Side-chain edits to a nanobody against a peptidase

The site on this peptidase mixes acidic side chains with exposed hydrophobic ones, spread over helices and their adjoining loops. A binder has to cover the nonpolar surface while finding partners for any carboxylates and backbone groups that it shields from water. The binder here is a nanobody of 115 residues. All structures and binding outcomes are computational estimates, and none has been measured.

Target sequence: MIESIQHKGLKLLWEKDNSSKIPATQILKIKMILTLLDSAINVEDMNFPGSGLHPLRGDLAGFWSVKVNGNYRLIFRFENENAFDVDYIDYH

Starting nanobody: QLQLVESGGGLVQAGGSMRLSCAASRNIGDLTMGWHRQAPGKQRELVAKIKGDRSGYADSVKGRFTISRDNTKNTVYLQMNSLKVEDTAVYYCAAVDKRTVQVYWGQGTQVTVSS

A model of the two together, with the target as the first chain:
Amino acid sequence: MIESIQHKGLKLLWEKDNSSKIPATQILKIKMILTLLDSAINVEDMNFPGSGLHPLRGDLAGFWSVKVNGNYRLIFRFENENAFDVDYIDYH
Amino acid sequence: QLQLVESGGGLVQAGGSMRLSCAASRNIGDLTMGWHRQAPGKQRELVAKIKGDRSGYADSVKGRFTISRDNTKNTVYLQMNSLKVEDTAVYYCAAVDKRTVQVYWGQGTQVTVSS
């Protein structure tokens, strides 16, 4: 399950259903990705069509990435059926 | 399409036990199944999930609730033990199909825990 969220806009959306900090064109996709992440039993459950699921390296070692739209990514750590440090970034 | 029908809810005293069932209209073998609950005035929350032989639980129910499945009956169960008044909610069965990015919901079953 989702245990922690770093991005304040994601946190408002997930915990309060408040989309005020999320670009309007991305709200539905981000909500769907968060629902999948909350339900995921293993990280491969995030390998949905178009996700581009892959591990990150360097300063973000230990994170996984899925594509939201364009260059925007939802990133997270995943341990024991739980997701941590969920964040929303522009990544190249 | 997938239909989910919950049953087994009702009134139970605190400290008691109850088992919920969720019947699916087709094979659920590739799906992640879950139980959510919605208490009055609160958002719906995931309390238990299962895929294959692996399961996960919310901290609020861990050690008290057990999710299980019977693939031959296309049925998922939630065994709820040591029930608390705070467990009072409508309980919803859910199925996640990652291939189509679809979430299917049941209509819900009321669980009321009295002191």
């Amino acid at each position: 399950m989702i245990e922690s969220i770093q991005h304040k806009g994601l946190k408002l959306l997930w915990e309060k259903d408040n989309s005020s900090k999320i670009p309007a064109t991305q709200i539905l996709k981000i909500k769907m990705i968060l629902t999948l992440l909350d339900s995921a039993i293993n990280v491969e459950d995030m390998n949905f069509p178009g996700s581009g699921l892959h591990p990150l390296r360097g300063d973000l070692a230990g994170f996984w990435s899925v594509k939201v739209n364009g260059n925007y990514r939802l990133i997270f750590r995943f341990e024991n059926e739980n997701a941590f440090d969920v964040d929303y970034i522009d990544y190249h | 399409q997938l239909q989910l029908v919950e049953s087994g809810g009702g009134l139970v005293q605190a400290g008691g036990s109850m088992r919920l069932s969720c019947a699916a209209s087709r094979n659920i073998g590739d799906l992640t199944m879950g139980w959510h609950r919605q208490a009055p005035g609160k958002q719906r929350e995931l309390v238990a999930k299962i895929k294959g032989d692996r399961s996960g639980y919310a901290d609020s129910v861990k050690g008290r609730f057990t999710i299980s499945r019977d693939n031959t009956k296309n049925t998922v169960y939630l065994q709820m033990n040591s029930l608390k008044v705070e467990d009072t909610a409508v309980y919803y069965c859910a199925a996640v199909d990652k291939r189509t990015v679809q979430v299917y919901w049941g209509q819900g079953t009321q669980v009321t825990v009295s002191s």

Residues are numbered sequentially along each chain, without an antibody numbering scheme. Each step edits the reference, meaning the best design so far, and is compared with it. The starting nanobody is the first reference.

Step 1 is K51R/R99S. In the binder's CDR2, Lys51 rests on target Ile41 and forms a salt bridge with Asp45, while Arg99 in CDR3 only grazes target Pro49. Predicted affinity is lower, and the reference stays. Arg51 keeps both partners, and Ser99 remains marginal. Elsewhere, binder Lys98 trades its hydrogen bond to the target Glu44 backbone for a salt bridge with Asp45, and binder Gln43 gains a hydrogen bond to the target Glu15 backbone. These contacts do not explain the decline.

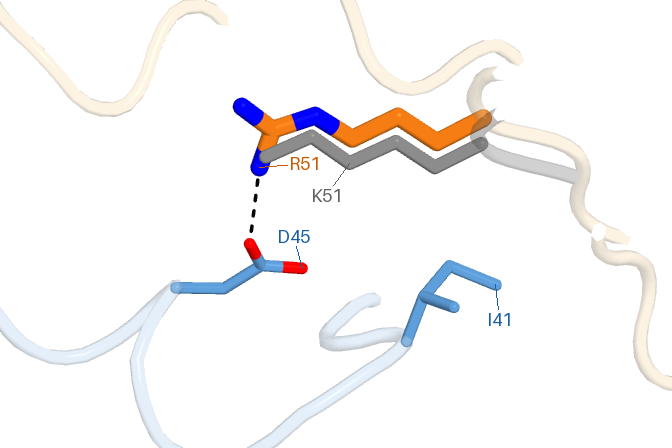
K51R beside target Ile41 and Asp45, with the old side chain gray, the new one orange and target residues blue. In every panel, a dashed line is a polar contact in that particular model; only those that persist from model to model count as bonds in the text.

Step 2 is K49I/I50W, both in CDR2. Binder Lys49 lies against target Met1, Ser39 and Ile41 and hydrogen bonds to the backbone of Asp38, Ala40 and Glu81. Binder Ile50 just reaches target Ile41. The pair is predicted to impair binding severely and is dropped. No reliable pose emerges. Isoleucine cannot donate the hydrogen bonds that a lysine ammonium group offers to backbone carbonyls, which is a likely cost, though the bulky tryptophan may contribute.

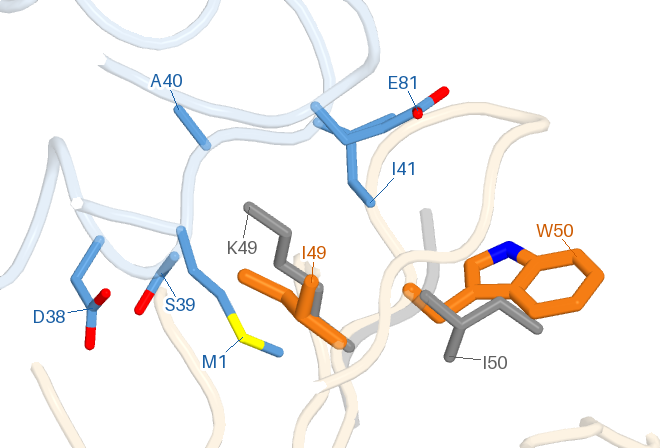
K49I/I50W laid onto the reference pose, near target Met1, Asp38, Ser39, Ala40, Ile41 and Glu81.

Step 3, K51R/A58M, changes the lysine that meets target Ile41 and Asp45 and a CDR2 alanine that sits against target Met1. The variant is expected to be a much weaker binder and is set aside. Arg51 holds the salt bridge but leaves Ile41, and binder Lys98 again exchanges its Glu44 bond for a bridge to Asp45. Met58 contacts target Met1, while binder Lys49 loses that contact. The longer side chain at 58 may crowd the target's N-terminus.

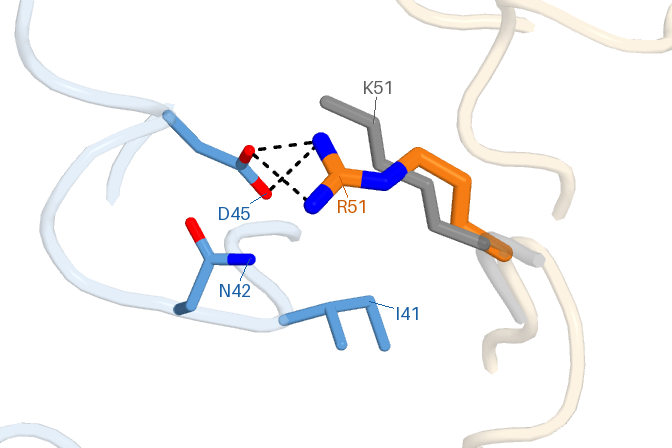
K51R with target Ile41, Asn42 and Asp45.

Step 4 is K51W/K98H. Both binder lysines contact target Asp45, Lys51 through its salt bridge and Lys98 by lying against it while bonding to the Glu44 backbone. Predicted affinity is far lower, so neither edit is kept. The complex is too uncertain to read contacts from. Removing two positive charges beside a carboxylate is plausibly costly, since tryptophan is neutral and histidine is mostly so.

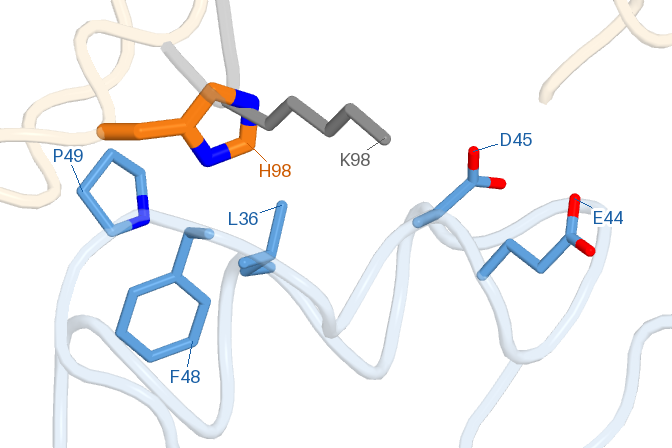
K98H among target Leu36, Glu44, Asp45, Phe48 and Pro49.

Step 5, G56I/R99M, alters two peripheral binder residues: Gly56 in CDR2 brushes target Met1 and Ile41, and Arg99 brushes Pro49. This is expected to hurt greatly, and the reference stands. The nanobody has no dependable placement. Position 56 may lack room for a branched side chain, but the loss of charge at 99 cannot be excluded as a cause.

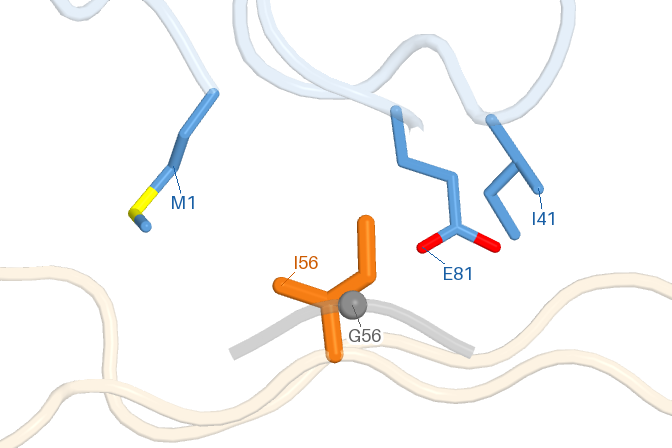
G56I with target Met1, Ile41 and Glu81.

Step 6 is S55L/Y57V in CDR2. Binder Ser55 has only faint contact with target Ile41 and Glu81, as does binder Tyr57 with Met1. The edits are predicted to impair binding and are not retained. Leu55 and Val57 make the same faint contacts, so the interface offers no clear explanation.

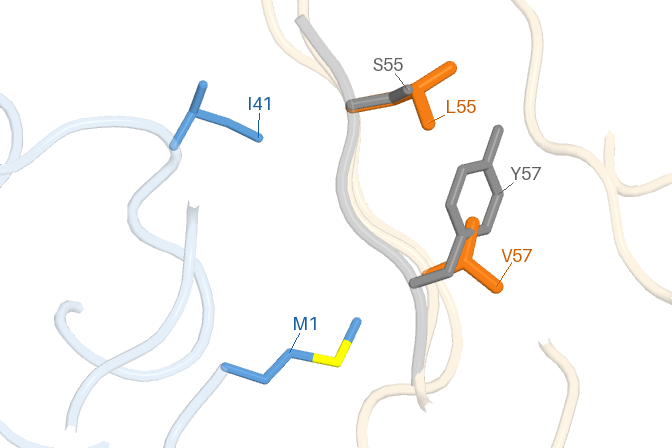
S55L/Y57V near target Met1 and Ile41.

Step 7, K49Y/K98I, replaces two binder lysines that bond to the target backbone, Lys49 at Asp38, Ala40 and Glu81, and Lys98 at Glu44. A far weaker binder is expected, and the variant is discarded. Its pose is unresolved. A tyrosine ring probably cannot fit among the carbonyls as a compact ammonium group does, and isoleucine has no side-chain donor to offer at 98.

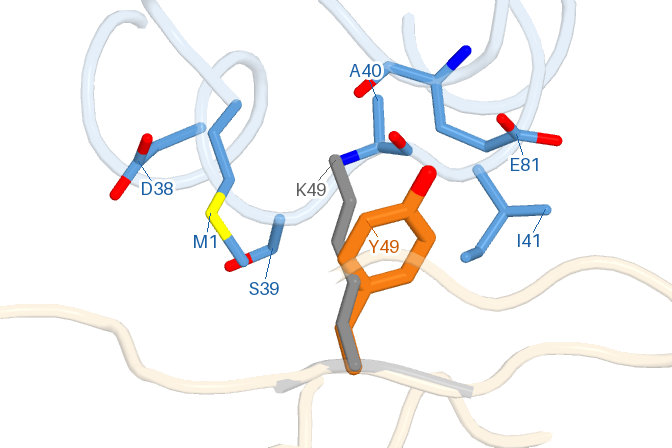
K49Y overlaid on the reference pose, with target Met1, Asp38, Ser39, Ala40, Ile41 and Glu81.

Step 8 is R54L/G56Y. Binder Arg54, in CDR2, leans on target Ile41 and forms a salt bridge with Glu81, while Gly56 skims Met1 and Ile41. Predicted affinity is much lower, leaving the reference unchanged. No binding geometry can be trusted. Leucine cannot pair with the glutamate, and tyrosine may be too large for position 56; either could account for the result.

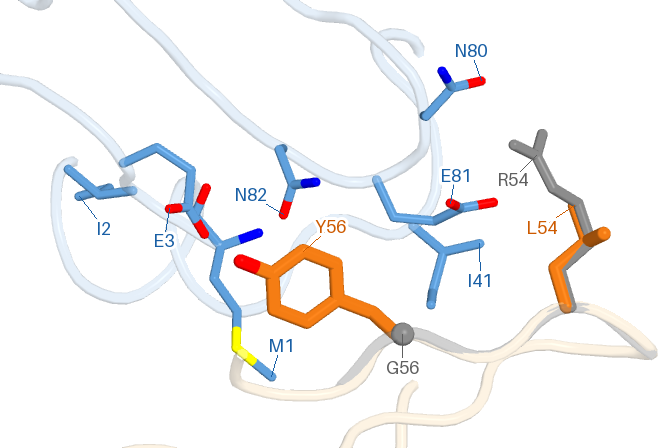
R54L/G56Y placed on the reference pose, with target residues including Met1, Glu3, Ile41 and Glu81.

Step 9, K49I/S55H, changes binder Lys49, with its hydrogen bonds to the target backbone, and Ser55, at the fringe of target Ile41 and Glu81. The combination is expected to hurt badly and is dropped. Again there is no credible pose. K49I has now fared poorly with two different companions, which points toward the missing lysine as the shared cause.

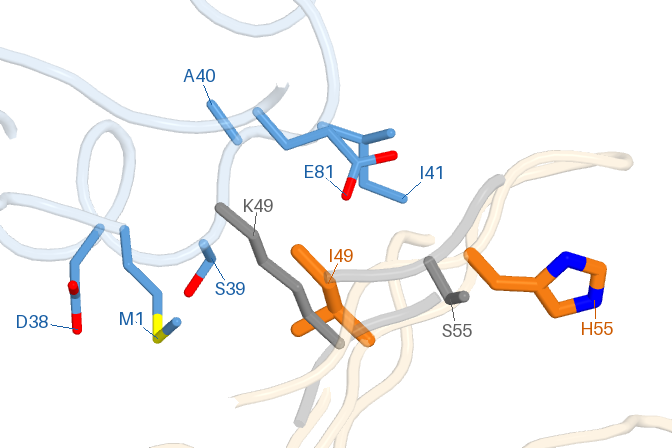
K49I/S55H with target Met1, Asp38, Ser39, Ala40, Ile41 and Glu81.

Step 10 is G56D/R99P. Binder Gly56 hardly engages target Met1 and Ile41, and Arg99 hardly engages Pro49. Binding is predicted to be strongly impaired, and the reference holds. With no settled pose, the reasons are conjecture: Asp56 would bring negative charge near target Glu81, and proline could distort CDR3 by restricting its backbone.

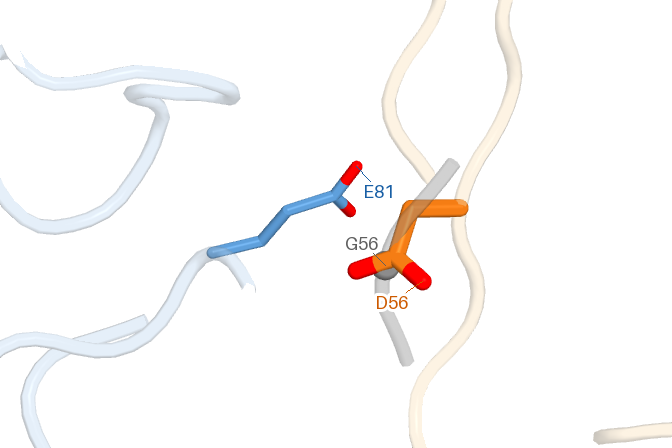
G56D and target Glu81.

Step 11 is K49E/K98N. Binder Lys49 bonds to the target backbone at Asp38, Ala40 and Glu81, and Lys98 contacts target Glu44 and Asp45. Predicted affinity falls far below that of the reference, which is kept. The variant cannot be placed with confidence. Glutamate at 49 would face carbonyl oxygens with a negative charge and no hydrogen to donate, and the pair also makes the binder less positive against an acidic surface.

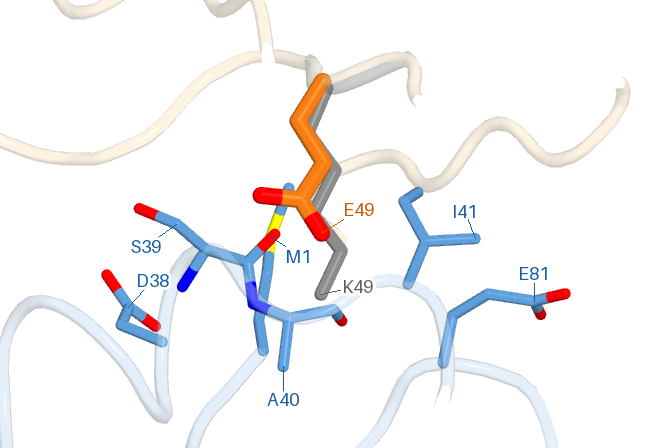
K49E superimposed on the reference pose, beside target Met1, Asp38, Ser39, Ala40, Ile41 and Glu81.

Step 12 is K51R/K98Y. Binder Lys51 contacts target Ile41 and Asp45, and Lys98 contacts Asp45 and the Glu44 backbone. Predicted affinity is far higher, and this variant becomes the reference. Arg51 retains the Ile41 contact and the Asp45 salt bridge. Tyr98 lies against target Leu36, Ala40 and Asp45 and hydrogen bonds to the backbone of Leu36 and Ala40, while binder Val103 picks up target Met32. Tyrosine seems suited to this spot because its ring covers nonpolar surface and its hydroxyl can both donate and accept a hydrogen bond. Since K51R also appears in two poorer variants, K98Y is the likelier source of the gain, although it is not tested alone.

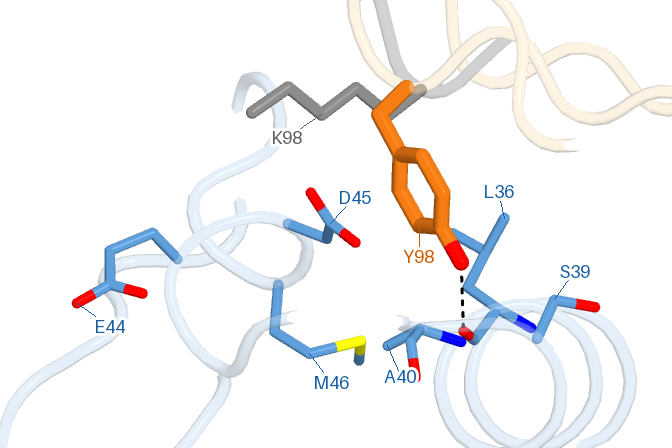
K98Y among target Leu36, Ser39, Ala40, Glu44, Asp45 and Met46.

Step 13, Y57A/Y98D, replaces two binder tyrosines. Tyr57 grazes target Met1, and Tyr98 engages Leu36, Ala40 and Asp45. The result is expected to be a much weaker binder and is not carried forward. No reliable complex is obtained. Aspartate is probably too short to reproduce the tyrosine's contacts and may be repelled by target Asp45. Losing the ring at 57 could add to the cost.

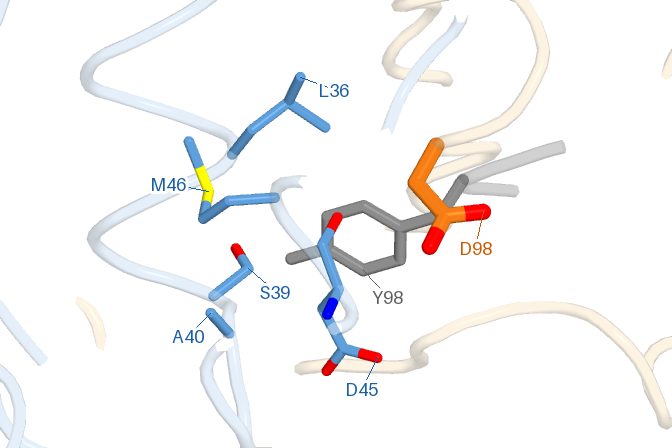
Y98D with target Leu36, Ser39, Ala40, Asp45 and Met46.

Step 14 is R54V/V96L. Binder Arg54 touches target Ile41 and pairs with Glu81, while Val96 in CDR3 only just meets Leu36 and Ser39 in this reference. The edits are expected to hurt, and both are dropped. Val54 contacts Ile41 and Glu81 without a salt bridge. Leu96 settles against Leu36 and Ser39, but binder Tyr98 loses its packing with target Ala40. The added nonpolar contact apparently does not repay the lost charge pair and the disturbance to the tyrosine.

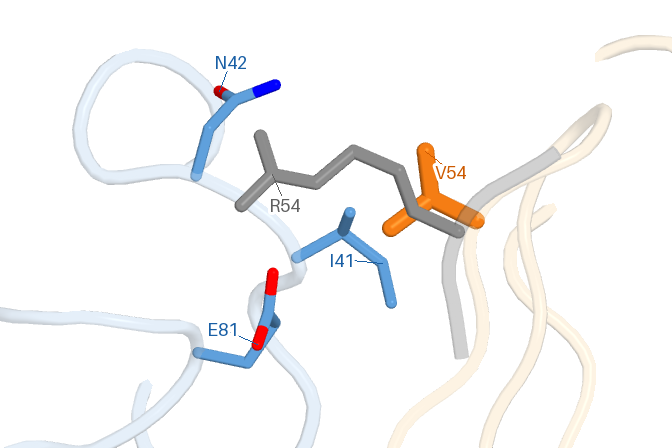
R54V beside target Ile41, Asn42 and Glu81.

Step 15 is Y57L/Y98M. Binder Tyr57 sits at the edge of target Met1, and Tyr98 both packs and hydrogen bonds at Leu36 and Ala40. The pair is predicted to impair binding greatly, so the reference remains. Leu57 stays peripheral, and Met98 still covers Leu36, Ala40 and Asp45 but makes neither backbone bond. Binder Val101 gains target Leu36, while Val103 loses Met32. This suggests that hydrophobic contact alone is insufficient at 98, with the caveat that every variant lacking Tyr57 also fares worse.

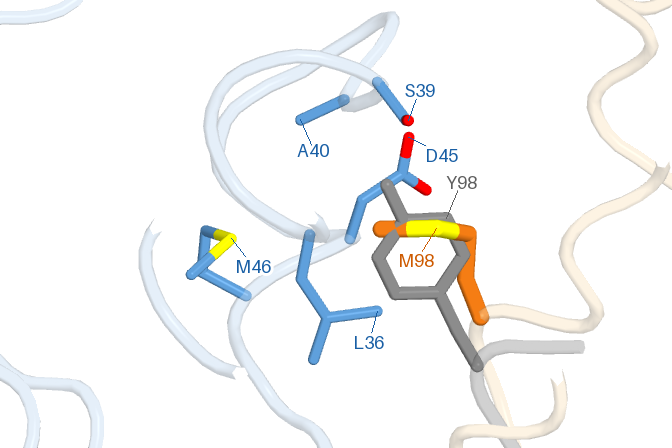
Y98M with target Leu36, Ser39, Ala40, Asp45 and Met46.

Step 16 is T32V/G56A. Binder Thr32, in CDR1, lightly touches target Ser39 and Ile41, and Gly56 lightly touches Met1 and Ile41. These edits are predicted to improve binding, and both enter the reference. Val32 now rests against Ser39 and Ile41, and Ala56 against target Glu81, although binder Val101 loses target Met32. Valine has the shape of threonine with a methyl in place of the hydroxyl, which plausibly suits Ile41. Alanine may fill a space too small for the larger residues tried at 56. The two contributions cannot be separated.

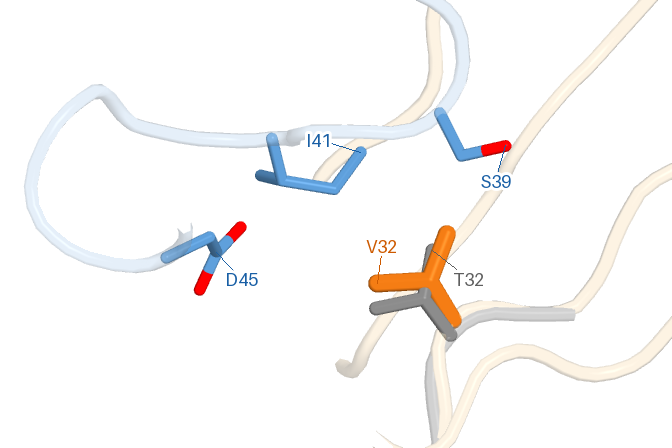
T32V near target Ser39, Ile41 and Asp45.

Step 17 is R54I/Y98R. In this reference, binder Arg54 lies on target Ile41, hydrogen bonds to its backbone and pairs with Glu81. Tyr98 keeps its contacts with target Leu36, Ala40 and Asp45. Predicted affinity is much lower, and the edits are rejected. Ile54 retains only the packing against Ile41. Arg98 forms a salt bridge with Asp45 but gives up Leu36 and Ala40. Binder Val32 also loses Ile41, while binder Gln43 and Val96 gain contacts with target Glu15 and Leu36, respectively. The new interactions seem a poor exchange for the Glu81 salt bridge and the backbone bonds lost at both edited positions.

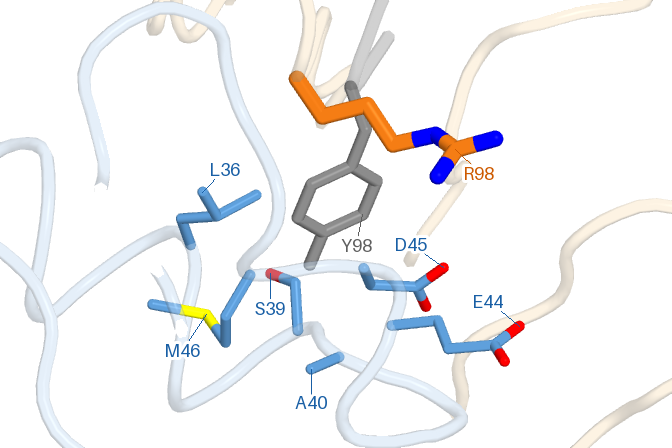
Y98R among target Leu36, Ser39, Ala40, Glu44, Asp45 and Met46.

The best design overall is the reference from step 16. It carries T32V/K51R/G56A/K98Y and is expected to be a far stronger binder than the starting nanobody, with a confidently modelled interface.

Final nanobody: QLQLVESGGGLVQAGGSMRLSCAASRNIGDLVMGWHRQAPGKQRELVAKIRGDRSAYADSVKGRFTISRDNTKNTVYLQMNSLKVEDTAVYYCAAVDYRTVQVYWGQGTQVTVSS

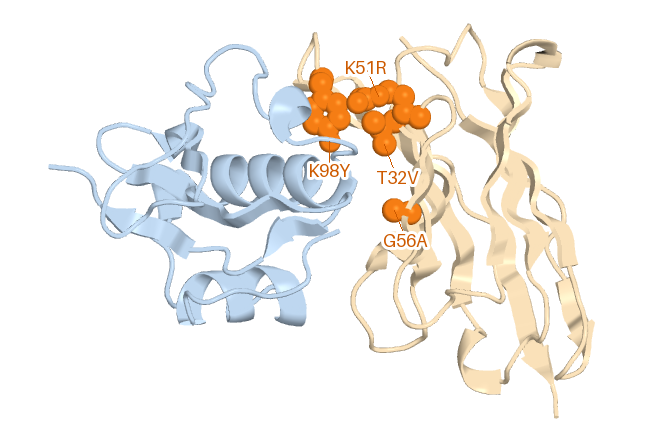
The whole final complex, with the target pale blue, the binder pale orange and the side chains that differ from the start as orange spheres.

The predictions favor a binder that hydrogen bonds to the target's exposed backbone from Leu36 to Ile41 while covering the nonpolar side chains there. Binder position 49 calls for lysine, which reaches the backbone of target Asp38, Ala40 and Glu81. Position 98 does best with tyrosine, which combines ring packing with bonds to target Leu36 and Ala40. Around these, the favored designs keep positive side chains at 51 and 54, both arginine in the best one, to pair with target Asp45 and Glu81. Small nonpolar residues, valine at 32 and alanine at 56, complete the fit, and binder Val101 and Val103 cover target Phe48, Pro49, Met32 and Thr35.

The predictions disfavor replacing binder Lys49, exchanging the charges at 51 or 54 for hydrophobic groups, placing a bulky or acidic residue at 56, and substituting a purely nonpolar or a charged side chain for Tyr98. Variants edited at the lightly contacting positions 55, 57 and 99 show no benefit. Because the edits all come in pairs, each of these single-position preferences remains an inference.